# Designing a minibinder against a transglycosylase SLT domain

The target is a transglycosylase SLT domain-containing protein from unclassified Verrucomicrobiota.

Target sequence: MLALAAGFAYLAVRSGDSVYTFYEWMSPARFHQYDRLIRAVAAEHHLDPMLVKAVVWRESRFDPGKHGSHGERGLMQVSEKAANEWAHESKIDSFQVERLFDPKTNLEAGTWYLHRAFERWEAQSDPTPFALAEYNAGASRVERWSGGSGGSSIPVKQFLQNIDFPGTRKYVDSIIQRYQFYQQRGQM

Starting binder: SYDRYASEEDEKKDFRKDTLEEMLEILHVVYFMLVMIIPPTEENKEILEKIKEIYEFMKKILEELIAL

A model of the two together, with the target as the first chain:
């Protein structure tokens, strides 16, 4: 009994969210219902589906109806501006932002935007922390935290230390920890 | 390009709200675990009622703080 409790506590701490790990164990349908759709959109953009799922976990806890404090909507908390840019590039006429509450539409737009962030930081040896920071705080702030002009590679540890938005730092750290948790358990 | 946060003050406000919501989630899990572990016997009735009272009080405070 004590060994099982200690084992669960260890896994919950390793997950980066003990509360979420508990709810996922108790009600798995909610937390896995988008897995196939996440795999499809991630493959389309050559992203790891476990990473995309970790972003969805952090942004909405898999609530497709979530409203953000700054007008973000849905599973990946996509902004109106990002969605309109995605719709334009995708040749979608008469796009309405309320469609961002549709899981498929939201994941397409959000994963498209995440992919653009990865392309911007592809010169870094590990673009993941930079792309996640950009998804949360915007490209201009990540440029400042990466040491600005010159395009030089920067150690990830130094980049993370340069983030002066504590919420953004926690955002990046928690998603990477969740991503590693999915990788280690071998399951989304 | 655009930024999620208009300023450092805006980001700090959002971080405060996010932290309070996390505390509320932790409170929910602690309560549910206590209710699952403590058998609903006559011997335990009084302590389970006290636990529920504390939970509802803390939940109300956190919800009010989140609404600010």
């Amino acid at each position: 009994m004590l060994a099982l409790a200690a084992g669960f506590a260890y896994l919950a701490v390793r997950s980066g969210d003990s509360v979420y790990t508990f709810y996922e164990w108790m009600s798995p349908a909610r937390f896995h219902q988008y897995d196939r759709l996440i795999r499809a959109v991630a493959a389309e953009h050559h992203l790891d589906p476990m990473l995309v799922k970790a972003v969805v976990w952090r942004e909405s806890r898999f609530d497709p109806g979530k409203h953000g404090s700054h007008g973000e909507r849905g599973l990946m908390q996509v902004s109106e501006k990002a969605a309109n840019e995605w719709a334009h590039e995708s040749k979608i006429d008469s796009f309405q932002v309320e469609r961002l509450f549709d899981p498929k539409t939201n994941l397409e737009a959000g994963t498209w935007y995440l992919h653009r962030a990865f392309e911007r930081w592809e010169a870094q040896s590990d673009p993941t922390p930079f792309a996640l920071a950009e998804y949360n705080a915007g490209a201009s702030r990540v440029e400042r935290w990466s040491g600005g002009s010159g395009g030089s590679s920067i150690p990830v540890k130094q980049f993370l230390q340069n983030i002066d938005f504590p919420g953004t730092r926690k955002y990046v750290d928690s998603i990477i920890q969740r991503y590693q948790f999915y990788q280690q358990r071998g399951q989304m | 390009s655009y930024d999620r946060y208009a300023s450092e003050e805006d980001e700090k406000k959002d971080f405060r709200k996010d932290t309070l919501e996390e505390m509320l989630e932790i409170l929910h899990v602690v309560y549910f675990m206590l209710v699952m572990i403590i058998p609903p016997t006559e011997e335990n009735k009084e302590i389970l009622e006290k636990i529920k009272e504390i939970y509802e009080f803390m939940k109300k405070i956190l919800e009010e703080l989140i609404a600010l």

Every complex described here is a model, and every binding outcome is predicted rather than measured.

## The binder's N-terminal loop and first helix

Q: Binder D10, in the first helix, rests against target H70 and hydrogen-bonds to it. What does D10->S do?

A: The calculation strongly disfavors it, and the starting sequence remains the working design. No reliable binding arrangement emerges. Serine may lack the reach or charge to hold the histidine.

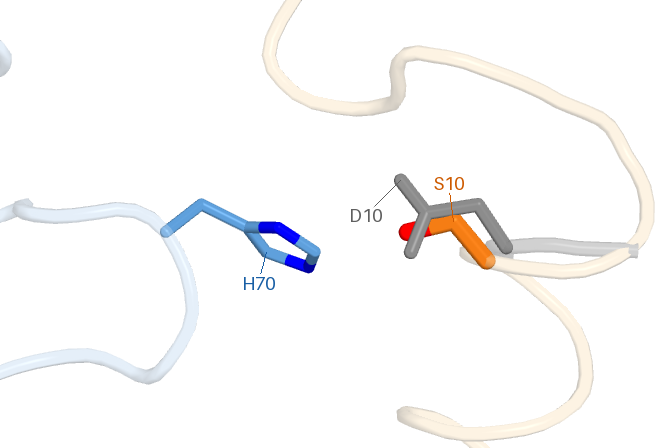
D10->S beside target H70, with the old side chain gray, the new one orange and the target blue. The close-ups each come from a single predicted structure, whose polar contacts are dashed; the text counts only contacts that most of the models share.

Q: Farther along the helix, V29 touches target V19, F22 and Y23. How does V29->A fare?

A: Predicted binding is about the same, so valine stays. Alanine loses target V19 but keeps both rings and adds a backbone hydrogen bond to Y23, possibly an even trade.

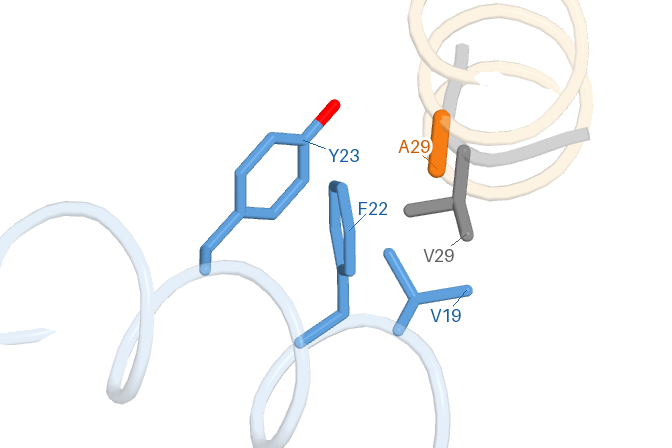
V29->A with target V19, F22 and Y23.

Q: Loop residue Y5 lies against target H70, N136 and F165, hydrogen-bonding to N136 and, through backbone, to R141. What about Y5->D?

A: It underperforms badly in silico and is dropped. The binder cannot be placed with confidence, probably because a small, charged aspartate cannot fill the ring's space.

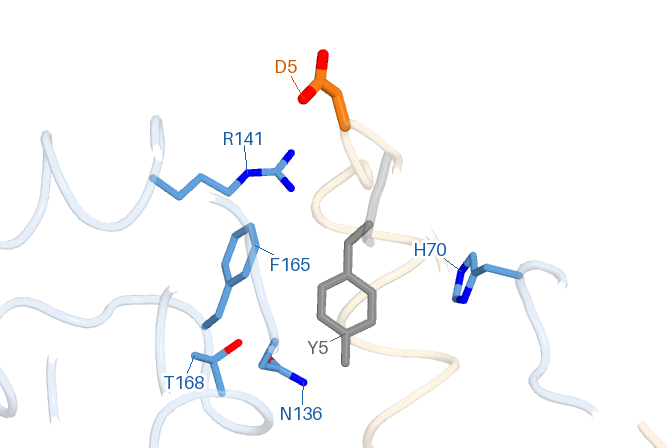
Y5->D, overlaid on the earlier pose, with target H70, N136 and F165.

Q: Binder D3 forms a salt bridge with target R141. What follows from D3->N?

A: The change is expected to help and enters the working design. Asparagine still touches target R141 and hydrogen-bonds to S140, while binder E25 gains contact with target R61. A neutral amide appears sufficient here.

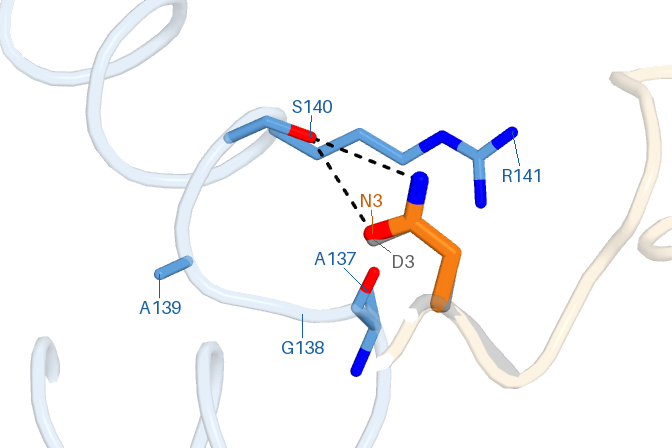
D3->N with target S140 and R141.

Q: Binder E11 touches target F165 and hydrogen-bonds to the backbone of G167 and T168. How does E11->A compare?

A: The calculation favors it, and it is kept. Alanine retains only the F165 contact. Binder S1 meanwhile trades target Y113 and A139 for a backbone hydrogen bond to K81. Perhaps glutamate's bonds do not repay the cost of shedding water from its charge.

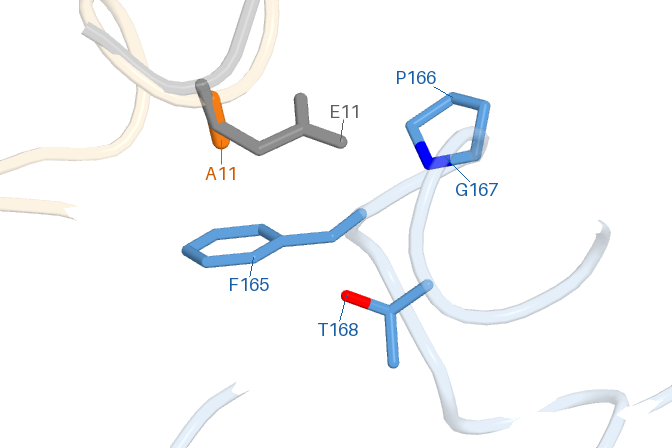
E11->A with target F165, G167 and T168.

## Along the helix and at its ends

Q: Binder V29 now touches target V19 and Y23. What does V29->A do in this setting?

A: It is expected to hurt, so valine stays. Alanine keeps target Y23, adding a backbone hydrogen bond, but loses V19. Binder F32 gains target F22, while binder E25 loses its contacts with target Y20 and its packing against R61. Those neighboring losses may explain the different result.

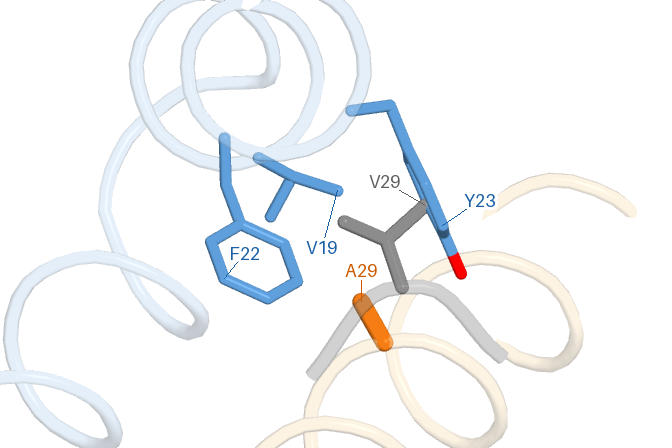
V29->A near target V19, F22 and Y23.

Q: Binder E8 touches target F165, binder E22 pairs with target R61 and K170, and binder E25 engages target Y20 and R61. What comes of E8->A/E22->A/E25->Q?

A: The design is heavily disfavored by the calculation and set aside. It has no dependable pose. Lost salt bridges are a plausible cause, though no single change can be blamed.

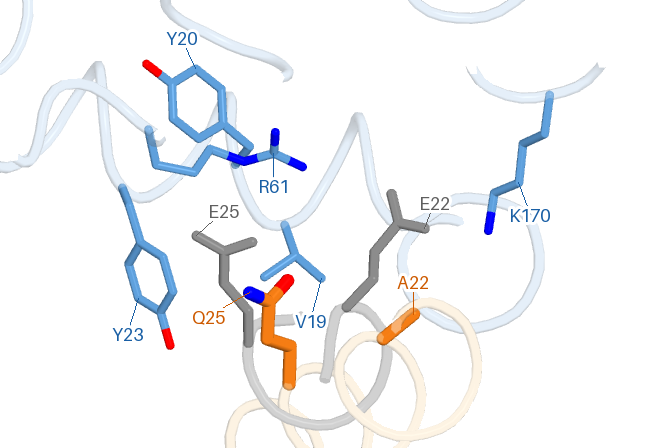
E22->A/E25->Q with target Y20, R61 and K170.

Q: Binder S1 bonds to target K81, binder M23 grazes target V13, and binder V29 meets target V19 and Y23. E53, in the second helix, has no lasting partner. What about S1->Y/M23->F/V29->W/E53->I?

A: In silico it falls far below the working design, which stands. Its placement is uncertain; the added aromatic rings may crowd the interface.

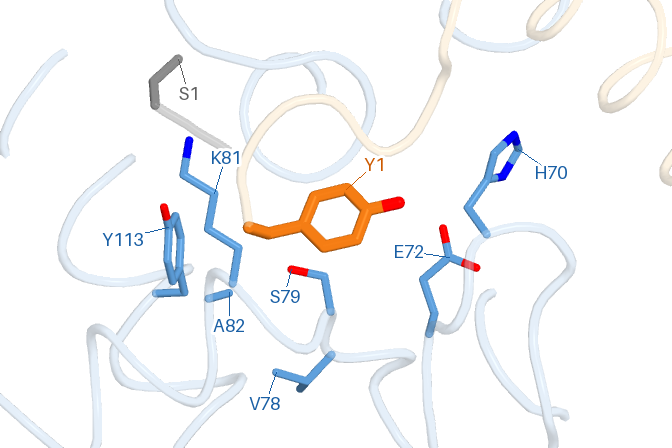
S1->Y, overlaid on the earlier pose, with target K81, A82 and Y113.

Q: Binder F15 lies across target P166, G167 and K170. What does F15->Y bring?

A: The calculation sees little difference, and phenylalanine stays. Tyrosine covers the same residues, suggesting that the ring is what matters. Binder S1 loses its bond to target K81 without evident cost.

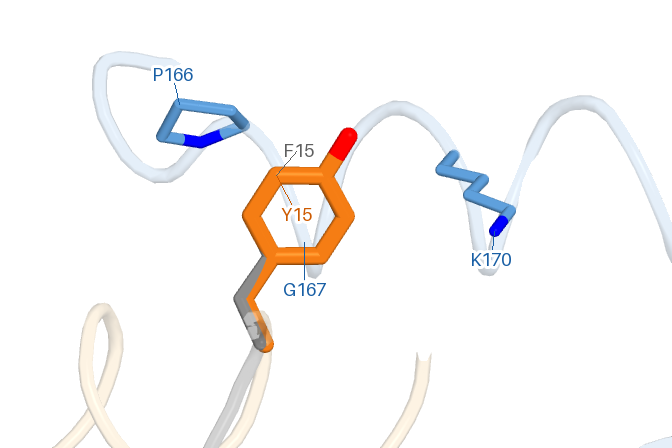
F15->Y with target P166, G167 and K170.

Q: Binder A6 brushes target R141, binder D14 and F32 touch target H70 and M26 respectively, and binder P40 has no regular contact. How does A6->S/D14->S/F32->M/P40->A fare?

A: It outperforms in silico, and all four changes carry forward. M32 now meets target F22, S6 and S14 only skim their predecessors' partners, and A40 stays unengaged. Binder S1 and F15 lose target K81 and K170 respectively. Flexible methionine may suit the nonpolar patch, but the contacts do not clearly explain the gain.

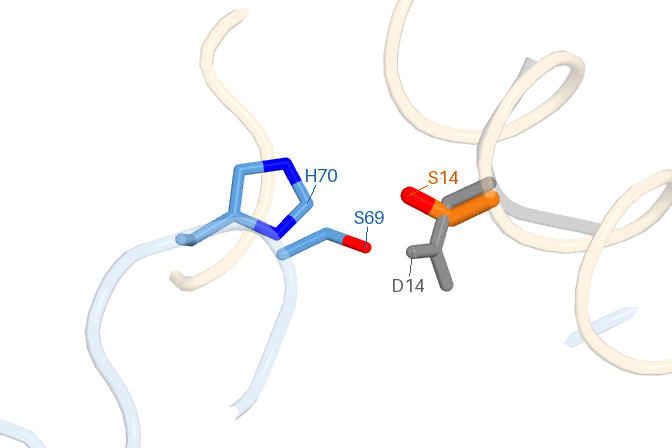
D14->S with target S69 and H70.

## The loop's partners and the charged contacts

Q: Binder R4 forms salt bridges with target E59 and E72, binder E8 touches target F165, and binder E25 pairs with target R61. What happens with R4->M/E8->K/E25->S?

A: These changes are expected to hurt greatly and are discarded. No convincing complex forms in the model. Neither methionine nor serine can make a salt bridge, a likely reason, though the charge reversal could contribute.

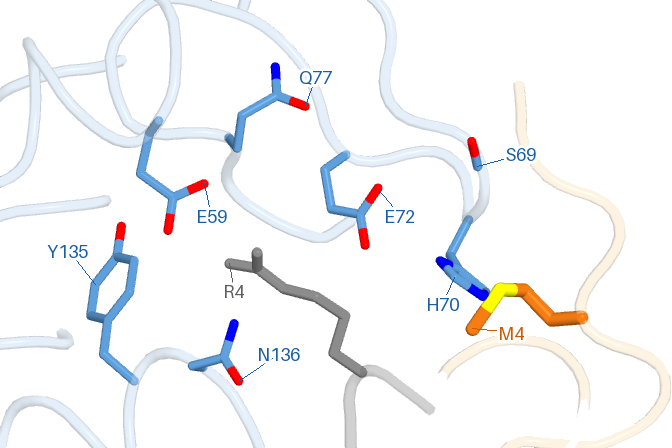
R4->M, overlaid on the earlier pose, with target E59, E72 and N136.

Q: Binder S1 now only brushes the target, around Y113 and A139. Binder E8 touches target F165, and binder V29 meets target V19, F22 and Y23. What about S1->D/E8->P/V29->A?

A: Favored by the calculation, this becomes the working design. D1 hydrogen-bonds to the backbone of target A139 and S140 and to the S140 side chain, and makes a backbone bond to K81. P8 and A29 keep their predecessors' partners, with A29 adding a backbone bond to target Y23. Binder F15 regains target K170, while binder M33 loses target F8. A carboxylate suits backbone NH groups and may anchor the loop, but its share is not isolated.

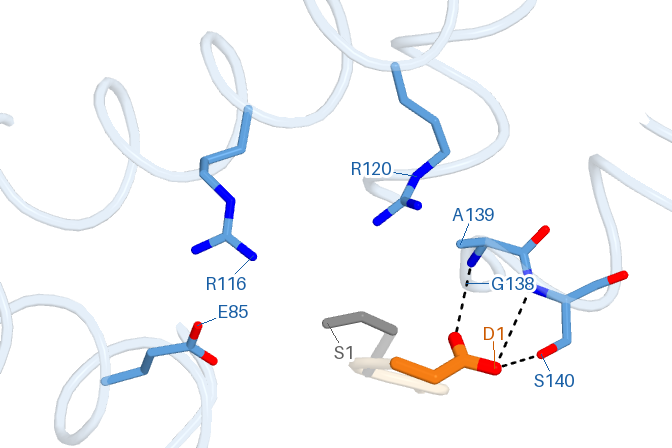
S1->D with target G138, A139 and S140.

Q: Binder A11, E22 and M32 engage target F165, K170 and F22 respectively, while binder L27 has no steady partner. How does A11->L/E22->K/L27->M/M32->L compare?

A: It underperforms by a wide margin in silico and is not kept. The pose is unresolved. Lysine facing target K170 could turn attraction into repulsion, although the other changes may also matter.

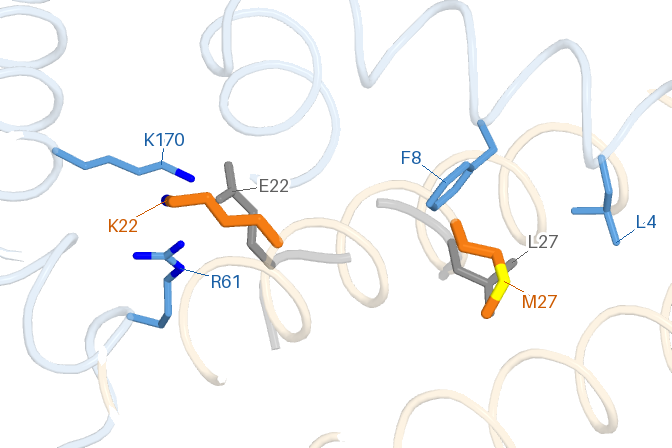
E22->K/L27->M, overlaid on the earlier pose, with target L4, F8, R61 and K170.

Q: Binder Y2 nestles against target K81, A82, E85 and Y113, hydrogen-bonding to E85. What does Y2->F do?

A: The calculation disfavors it, so tyrosine stays. Phenylalanine keeps those neighbors and adds target R116, but cannot bond to E85. Binder D1 and E25 gain contacts with target A139 and Y20 respectively, apparently too little to replace the hydroxyl.

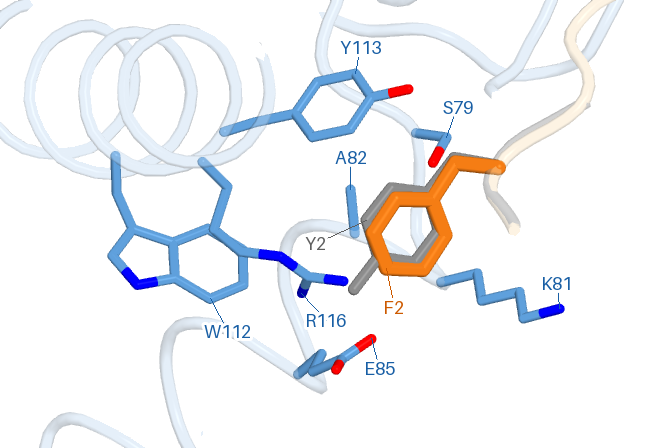
Y2->F with target K81, E85, Y113 and R116.

Q: Binder D1 bonds to target K81, A139 and S140, binder Y5 sits among target H70, N136, A137 and F165, and binder L27 is unengaged. What follows from D1->Q/Y5->A/L27->Y?

A: The set is expected to hurt severely and is dropped. The model finds no trustworthy fit. Losing the Y5 ring is a reasonable suspect, given Y5->D.

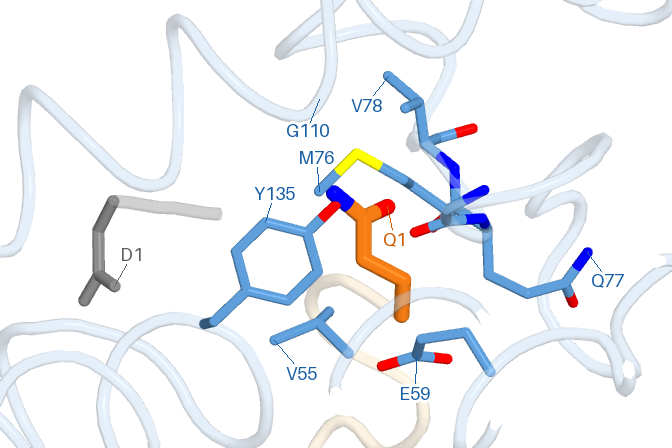
D1->Q, overlaid on the earlier pose, with target E59, Q77 and Y135.

Q: Binder D1 holds those same bonds, binder R4 pairs with target E59 and E72, and binder E22 with target K170. What about D1->Y/R4->N/E22->Q?

A: The calculation sharply disfavors it, leaving the working design unchanged. No clear binding mode appears, perhaps because several well-partnered charges vanish together.

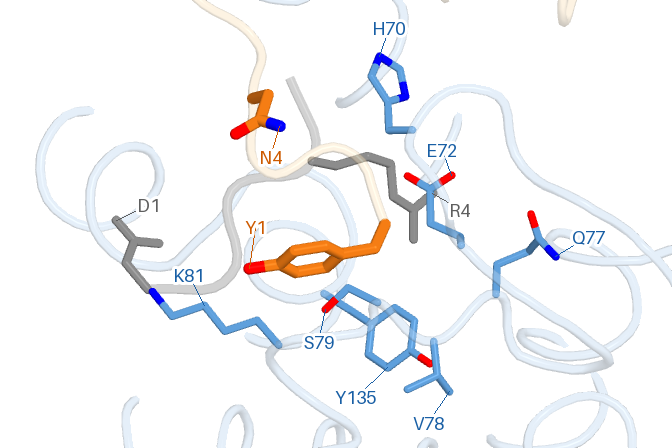
D1->Y/R4->N, overlaid on the earlier pose, with target H70, E72 and K81.

## The H70 site and the binder's second helix

Q: Binder Y5 and D10 both contact target H70, binder M33 touches target F22, and binder I54 has no consistent target contact. How does Y5->Q/D10->S/M33->Y/I54->H fare?

A: It greatly underperforms in silico and is set aside. Its position on the target is uncertain. This fits the earlier single changes at positions 5 and 10, and says little about the other two.

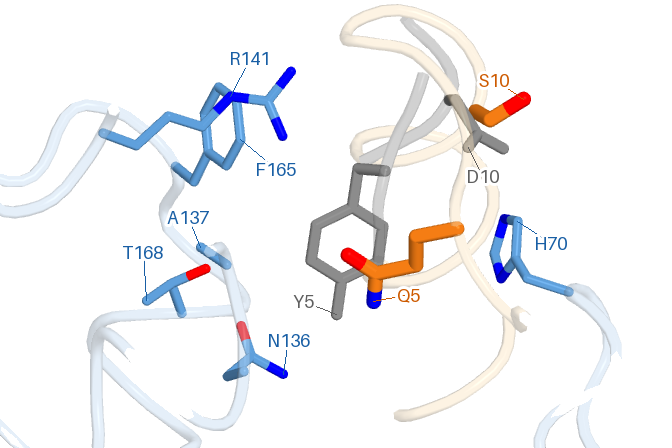
Y5->Q/D10->S, overlaid on the earlier pose, with target H70, N136 and F165.

Q: I51, in the binder's second helix, makes no sustained contact with the target. What does I51->L do?

A: The prediction hardly moves, and isoleucine stays. Leucine is equally unengaged, so this conservative swap probably leaves the interface alone.

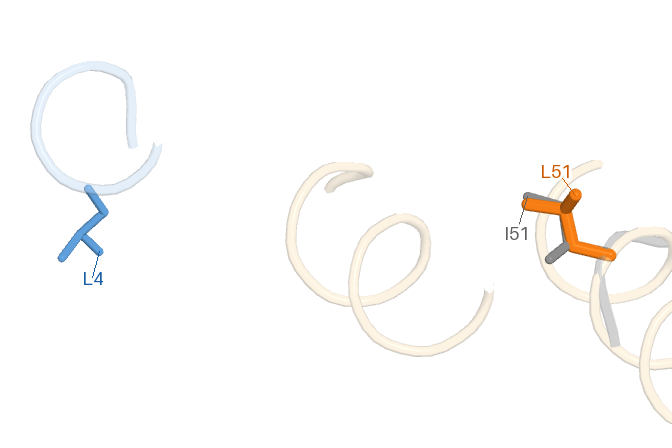
I51->L with target L4.

## What the target wants

The best design carries S1->D/D3->N/A6->S/E8->P/E11->A/D14->S/V29->A/F32->M/P40->A. It far outperforms the start in silico, with a confidently modeled interface.

Final binder: DYNRYSSPEDAKKSFRKDTLEEMLEILHAVYMMLVMIIPATEENKEILEKIKEIYEFMKKILEELIAL

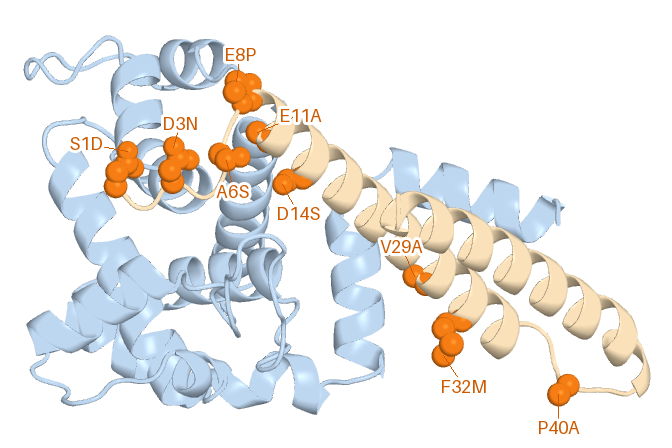
The final complex, with the target pale blue, the binder pale orange and changed side chains as orange spheres.

The predictions favor a closely fitted N-terminal loop. Single changes support tyrosine at binder position 2 for target E85, tyrosine at 5 among target H70, N136 and F165, and asparagine over aspartate at 3. Combined changes suggest aspartate at 1 for target A139 and S140, and arginine at 4 for target E59 and E72.

Along the first helix, they favor aspartate at 10 for target H70 and alanine over glutamate at 11 beside target F165. Either phenylalanine or tyrosine serves at 15. Acids at 22 and 25 complement target K170 and R61, though that evidence comes from grouped changes. Nonpolar binder residues 29, 32, 33 and 36 cover the patch around target F22, where the choice of valine or alanine at 29 depends on context.

The calculations argue against removing the binder's Y5 ring or Y2 hydroxyl, shortening D10 to serine, or stripping several salt bridges at once.